Interviewer: The target is the thiol:disulfide interchange protein DsbD from the Telluria group: MSFLSRTLVLPLVLCSLASSAGAVDDFLDPQAAFRFSARMADANTLEATWTIAEGYYMYRERFAFKADSAQLGAPHIPPGKMKFDETFNKEVEMYRHKVTIRVPVKAGGQYTLAATGQGCADKGLCYAPQTVTVQLSATGESAPRNKFGLPAAR

The starting minibinder is: QDERDMAEIARQFPDYVKDEANLRSFDARFRAPRRLREKGEGVGFKRDPNVPEALYALAEELLAQ

Modelled complex:
């Protein structure tokens, strides 16, 4: 039995790639590139988390915290990755994906946290520092409130 | 306008842009600042030691027009 041949079947080419070329132009808005959230880990500790988009990073030295109606202790920032950074012309400690920072806090009730961070895109843009505010409660209330315990989501 | 601006960059920095990869890489970074700044976002070029500093200055001047 030798050569019974075969017939080539028609090619079905589904070429769906088109153009991720637009992705070269798609730098994220800063709120999408660097997303902030915070919660009370216990009555005297808040956890602040920056979630960082792929292709972006944040600088350790640019993290800052302030609060109205609460006293903050020194932030406990985990170790990051050391890398030489030509923008600052020195080695910097930086974070990708996610960083969670624990901050000691003394508050009698609700307080407003202002968190600042700064980062860049690997593709060669740097964003101005971003400051995000959230409302927290030492009693563990989860919903933000705009004024002395009133719900903010109206 | 981006094409006109990139042509001016190419005219003033011919040694940099004769490598087409350099030109494409900078063009990609040049387009986003205009869009983001129109939305009120602060953004700037991350400096690269292989790019002349005067090129960044020209790019910022063109973006401000």
């Amino acid at each position: 039995m030798s050569f019974l041949s075969r017939t080539l079947v028609l090619p079905l080419v589904l070429c769906s790639l088109a153009s991720s070329a637009g992705a070269v132009d798609d730098f994220l808005d800063p709120q999408a590139a660097f997303r902030f959230s915070a919660r009370m880990a216990d009555a005297n500790t808040l956890e602040a988390t920056w979630t960082i988009a792929e292709g972006y990073y944040m600088y350790r030295e640019r993290f800052a915290f302030k609060a109205d109606s609460a006293q903050l202790g020194a932030p406990h920032i985990p170790p990051g990755k050391m890398k030489f950074d030509e923008t600052f012309n020195k080695e910097v400690e930086m974070y990708r994906h996610k960083v969670t920072i624990r901050v000691p806090v003394k508050a009698g009730g609700q307080y407003t946290l202002a968190a600042t961070g700064q980062g860049c895109a690997d593709k060669g843009l740097c964003y101005a520092p971003q400051t995000v505010t959230v409302q927290l409660s030492a009693t563990g209330e989860s919903a933000p409130r705009n004024k002395f315990g009133l719900p903010a989501a109206r | 306008q981006d094409e006109r601006d990139m042509a001016e960059i190419a005219r003033q920095f011919p040694d940099y842009v004769k490598d087409e990869a350099n030109l494409r890489s900078f063009d990609a970074r040049f387009r986003a600042p205009r869009r983001l700044r129109e939305k009120g976002e602060g953004v700037g070029f991350k400096r690269d030691p292989n790019v002349p500093e005067a090129l960044y200055a020209l790019a910022e001047e063109l973006l401000a027009q």

Designer: Every structure and binding change here is computed, not measured.

Interviewer: Is V17->A something I'd regret ordering, binding-wise?

Designer: Probably; predicted binding gets much worse. V17, in the binder's second helix, makes no steady target contact, yet with alanine no reliable complex emerges. The smaller side chain may weaken the binder's own packing. The starting design remains the reference.

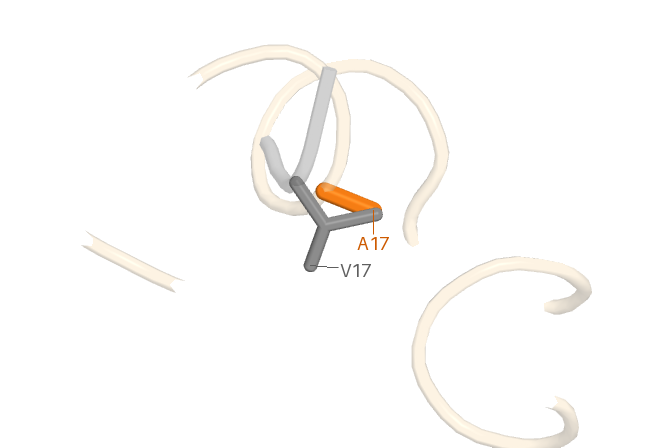
V17->A laid onto the reference pose, with old side chains gray, new ones orange and target residues blue, though none is near enough to draw here. In every panel, a dashed line is a polar contact in that particular model; the description keeps to bonds found in a majority of the models.

Interviewer: Does the R31->Q + K46->R variant hold the target more tightly?

Designer: Seemingly not; its modelled grip loosens sharply. R31 only grazes the target, whereas K46, in a loop, hydrogen-bonds to the target's Y57 and T87 and forms a salt bridge with its D85. Arginine loses all three and sits near the target's positive K83. I suspect that edit, though it isn't isolated.

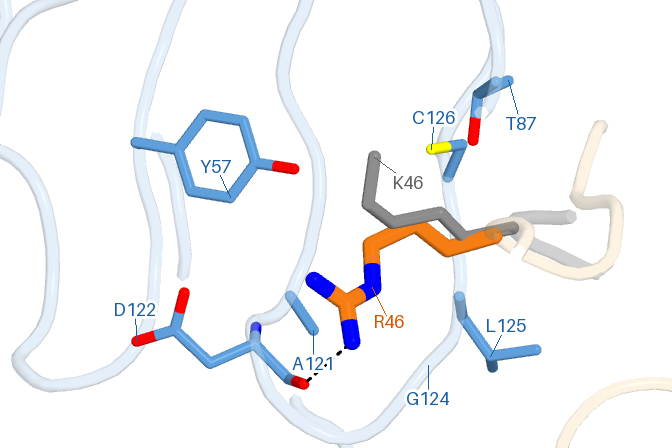
K46->R with target residues Y57, T87, D122, G124, L125 and C126.

Interviewer: If we swap in P49->R, does the binder hold on any differently?

Designer: Yes, it's predicted to hold on better. Proline at this loop position simply rests against the target's E86. Arginine adds a salt bridge and a backbone hydrogen bond there, while binder R47 gains contact with target T87. These gains may outweigh losing the bridge from K46 to target D85. This becomes the reference.

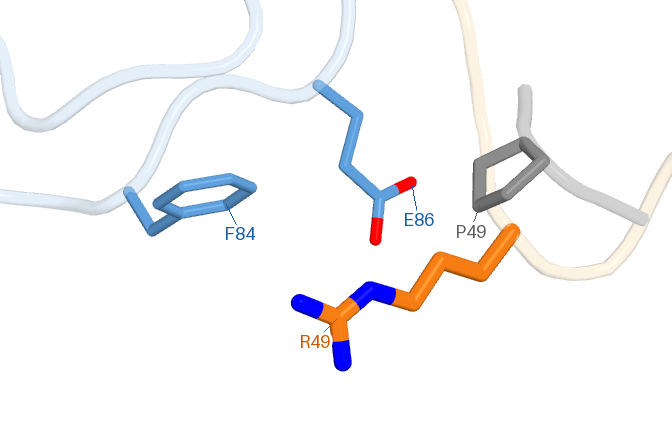
P49->R beside target residues F84 and E86.

Interviewer: Does K46->R + R47->Y show enhanced affinity over the reference?

Designer: No, predicted affinity is greatly diminished, with no dependable binding arrangement. In the reference, K46 lies against the target's Y57 and G124 to C126, and R47 against its E86 and T87. Both designs containing R46 fare badly, suggesting arginine's broader tip fits poorly, but each has a second edit.

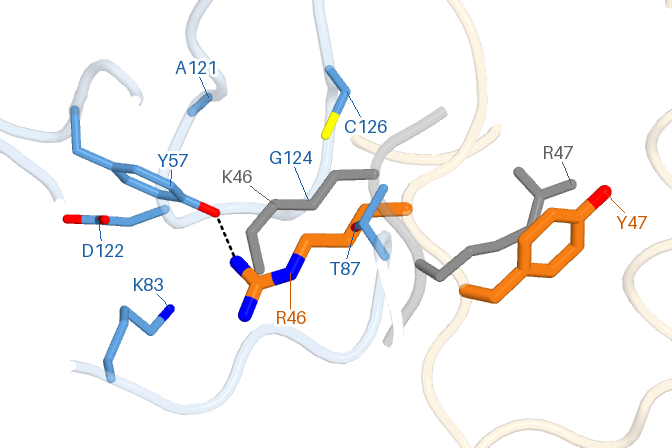
K46->R + R47->Y among target residues including Y57, K83, T87 and D122.

Interviewer: How's binding affected by K39->L + R49->L?

Designer: Very negatively, in the prediction, which finds no convincing pose. K39, in the third helix, pairs with the target's D29, and R49 with its E86. Leucine can form neither salt bridge and puts a greasy group near each acid. I can't say which edit matters more.

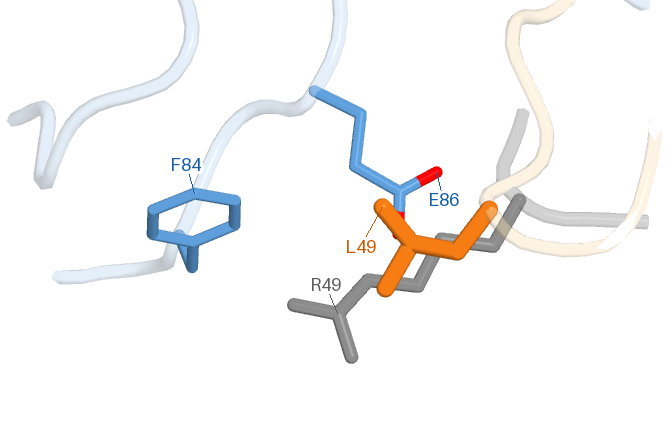
R49->L laid onto the reference pose, near target residues F84 and E86.

Interviewer: Is F45->M an improvement over the reference?

Designer: No, it's a large step backward in predicted binding. F45, on the binder's strand, packs against the target's L125. Methionine only brushes L125 and G124, and R47 loses its packing on target T87. The rigid ring may help hold the strand and following loop in place.

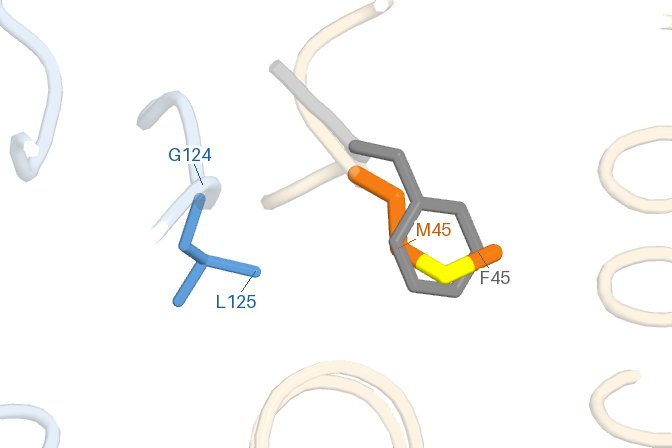
F45->M beside target residues G124 and L125.

Interviewer: Would I regret ordering E41->V?

Designer: Not really; predicted binding is essentially unchanged. E41, in the loop before the strand, touches the target's P30 and hydrogen-bonds to its Q31. Valine keeps P30 and trades the bond for packing on target Y127, apparently an even exchange. The reference keeps E41.

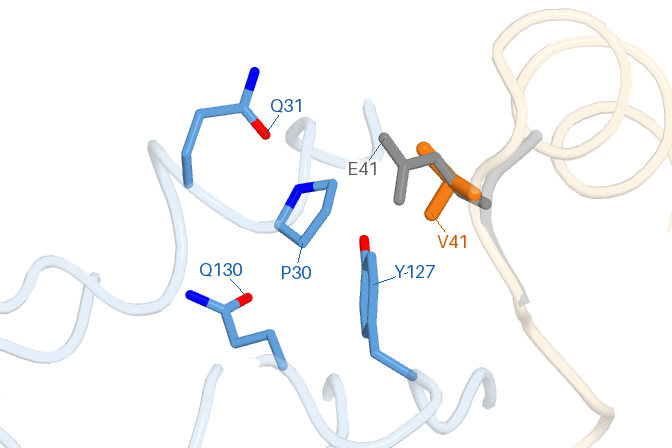
E41->V with target residues P30, Q31, Y127 and Q130.

Interviewer: Does L36->I grip the target more tightly?

Designer: Seemingly not; the computed grip is far looser. In the third helix, L36 leans on the target's D29. Isoleucine meets target Y127 instead, while binder V43 shifts from Y127 to L125. Branching near the backbone may suit this helix poorly, but such modest rearrangements don't explain so large a drop.

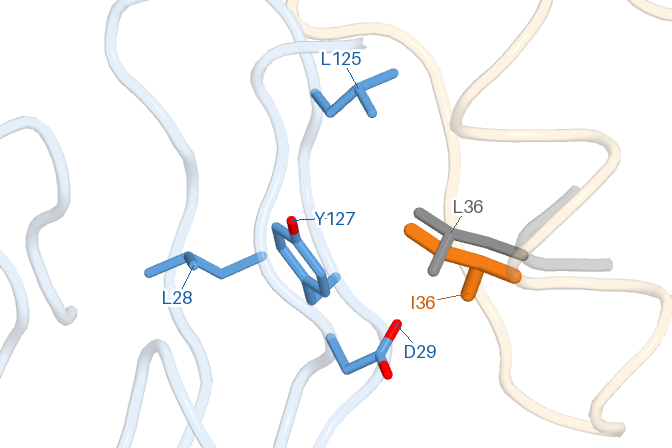
L36->I among target residues L28, D29, L125 and Y127.

Interviewer: With A32->E + F45->I swapped in, does the hold change?

Designer: Yes, the binder is predicted to lose hold badly, with no trustworthy pose. A32, in the third helix, sits against the target's F27, where a larger, charged glutamate is plausibly unwelcome. Isoleucine also removes the ring that meets target L125. Either could be responsible.

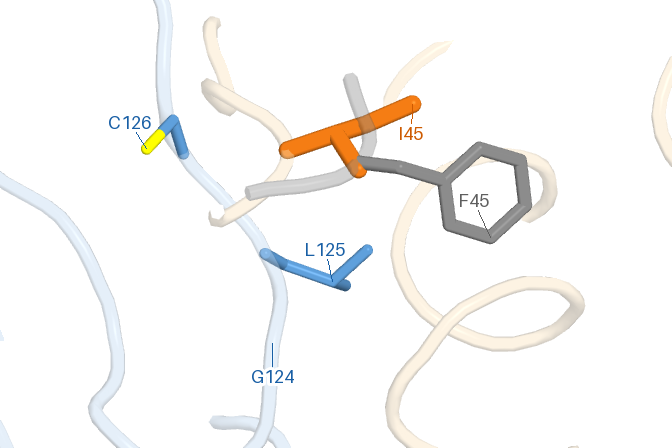
F45->I laid onto the reference pose, near target residues G124, L125 and C126.

Interviewer: Does R29->M + G44->S enhance affinity?

Designer: Yes, predicted affinity is enhanced. R29, in the third helix, contacts the target's F27 and G124. Methionine keeps both and adds L125, fitting for a nonpolar patch. Serine preserves the backbone hydrogen bond from position 44 to target C126 and may steady the strand. The pair shares the credit and forms the new reference.

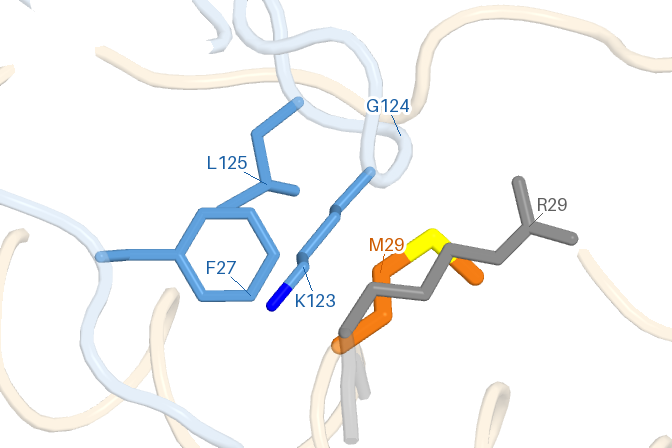
R29->M with target residues F27, K123, G124 and L125.

Interviewer: How does V17->F + P33->I affect binding?

Designer: Positively, by prediction, so both carry forward into the reference. F17, like valine, has no lasting target contact, but might fill out the binder's core. I33 packs against the target's L125 as proline does, and may make a more regular third helix. Binder V43 moves onto L125 as F45 leaves it. The contacts don't reveal which edit helps.

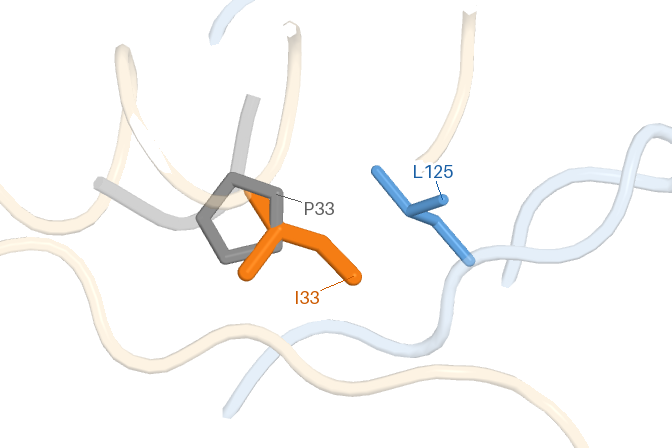
P33->I beside target residue L125.

Interviewer: Is A28->H + K39->N an improvement?

Designer: No, predicted binding is on par, and the reference stands. Both sit in the third helix. Histidine packs against the target's D25, which alanine only skims, while asparagine gives up the salt bridge to target D29. The effects may cancel, or both may be small.

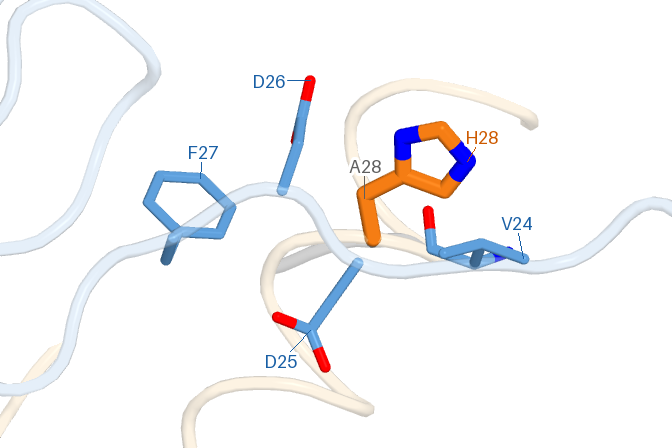
A28->H near target residues V24, D25, D26 and F27.

Interviewer: Is R49->P an order I'd regret?

Designer: Not really; computed binding stays about the same. Proline still touches the target's E86, without the salt bridge. Arginine's earlier advantage therefore seems to depend on the rest of the binder. The reference keeps R49.

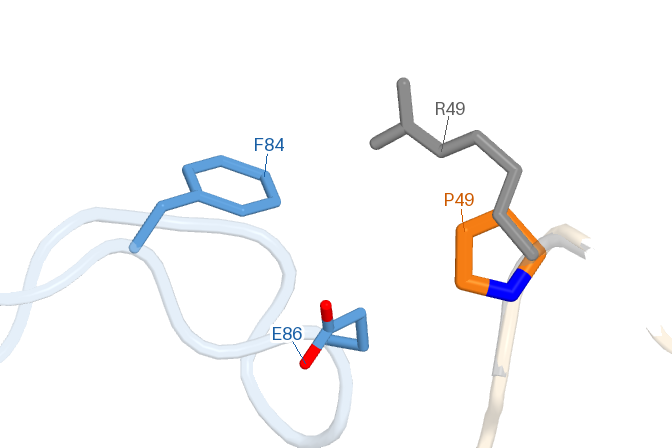
R49->P beside target residues F84 and E86.

Interviewer: Does R47->Q hold on more tightly?

Designer: Seemingly not; its predicted grip stays similar. R47 now only grazes the target's T87. Glutamine packs there and gains a backbone hydrogen bond, without evident benefit, so this loop position seems not to need a charge. R47 stays.

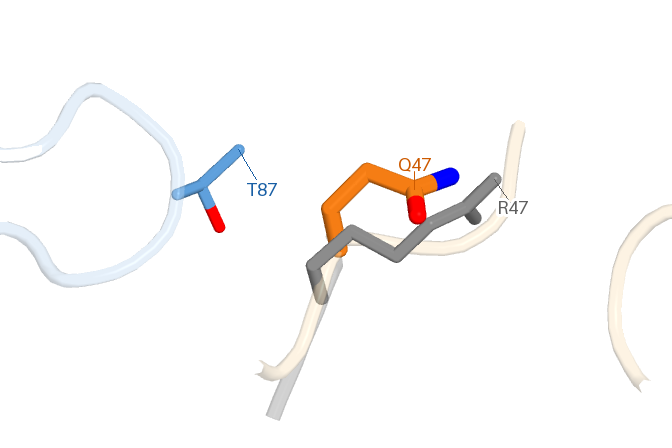
R47->Q beside target residue T87.

Interviewer: If we swap in S44->Q, is the hold any different?

Designer: Not really; the modelled hold is much as before. Both residues bond to the target's C126 through the backbone, which probably explains the tolerance. Binder V43 slides from target L125 to Y127. The reference is unchanged.

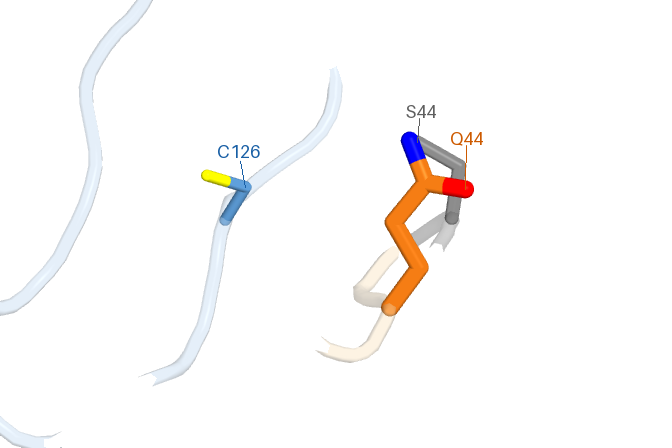
S44->Q beside target residue C126.

Interviewer: Does K46->W show enhanced affinity?

Designer: No, predicted affinity falls steeply, and no credible complex forms. In the reference, lysine hydrogen-bonds to the target's Y57 and Y59 and pairs with its D85. Tryptophan has no positive charge and is probably too bulky for this polar site.

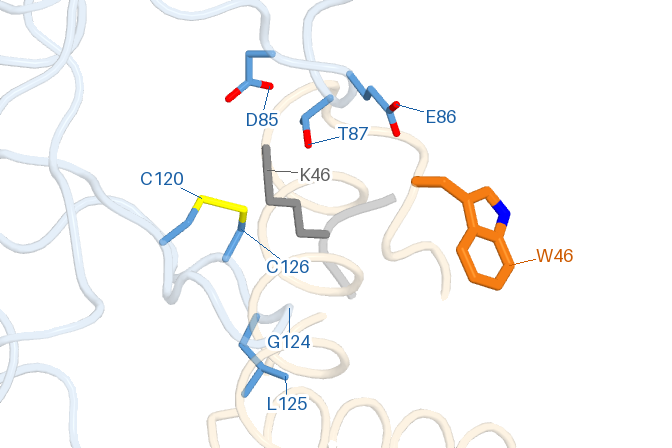
K46->W laid onto the reference pose, among target residues including D85, T87, C120 and C126.

Interviewer: Which design comes out best overall?

Designer: The one carrying V17->F + R29->M + P33->I + G44->S + P49->R, predicted to bind far better than the start: QDERDMAEIARQFPDYFKDEANLRSFDAMFRAIRRLREKGEGVSFKRDRNVPEALYALAEELLAQ

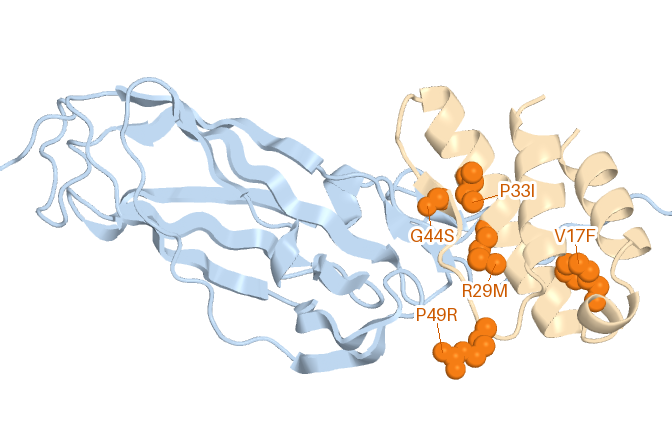
The whole final complex, target pale blue and binder pale orange, with side chains that differ from the start as orange spheres.

Interviewer: What does this target want from a binder?

Designer: The predictions favor backbone hydrogen bonds from binder positions 42, 44 and 46 to the target's A128, C126 and G124, with lysine at 46 reaching its Y57, Y59 and D85. They favor nonpolar side chains over the target's F27, L125 and Y127, supplied by M29, a small A32, I33, L36 and V43. Phenylalanine is preferred at 45, and a sizeable hydrophobic residue at 17, probably for internal support.

Around that patch, R35, K39 and R49 complement the target's acidic D25, D29 and E86, though the bridges from 39 and 49 appear dispensable in some settings. Positions 41, 44 and 47 tolerate the alternatives tried.

The predictions argue against replacing K46 or F45, shrinking position 17, or putting isoleucine at 36. Glutamate at 32 and leucines at 39 and 49 are also suspect, though they appear only in paired edits.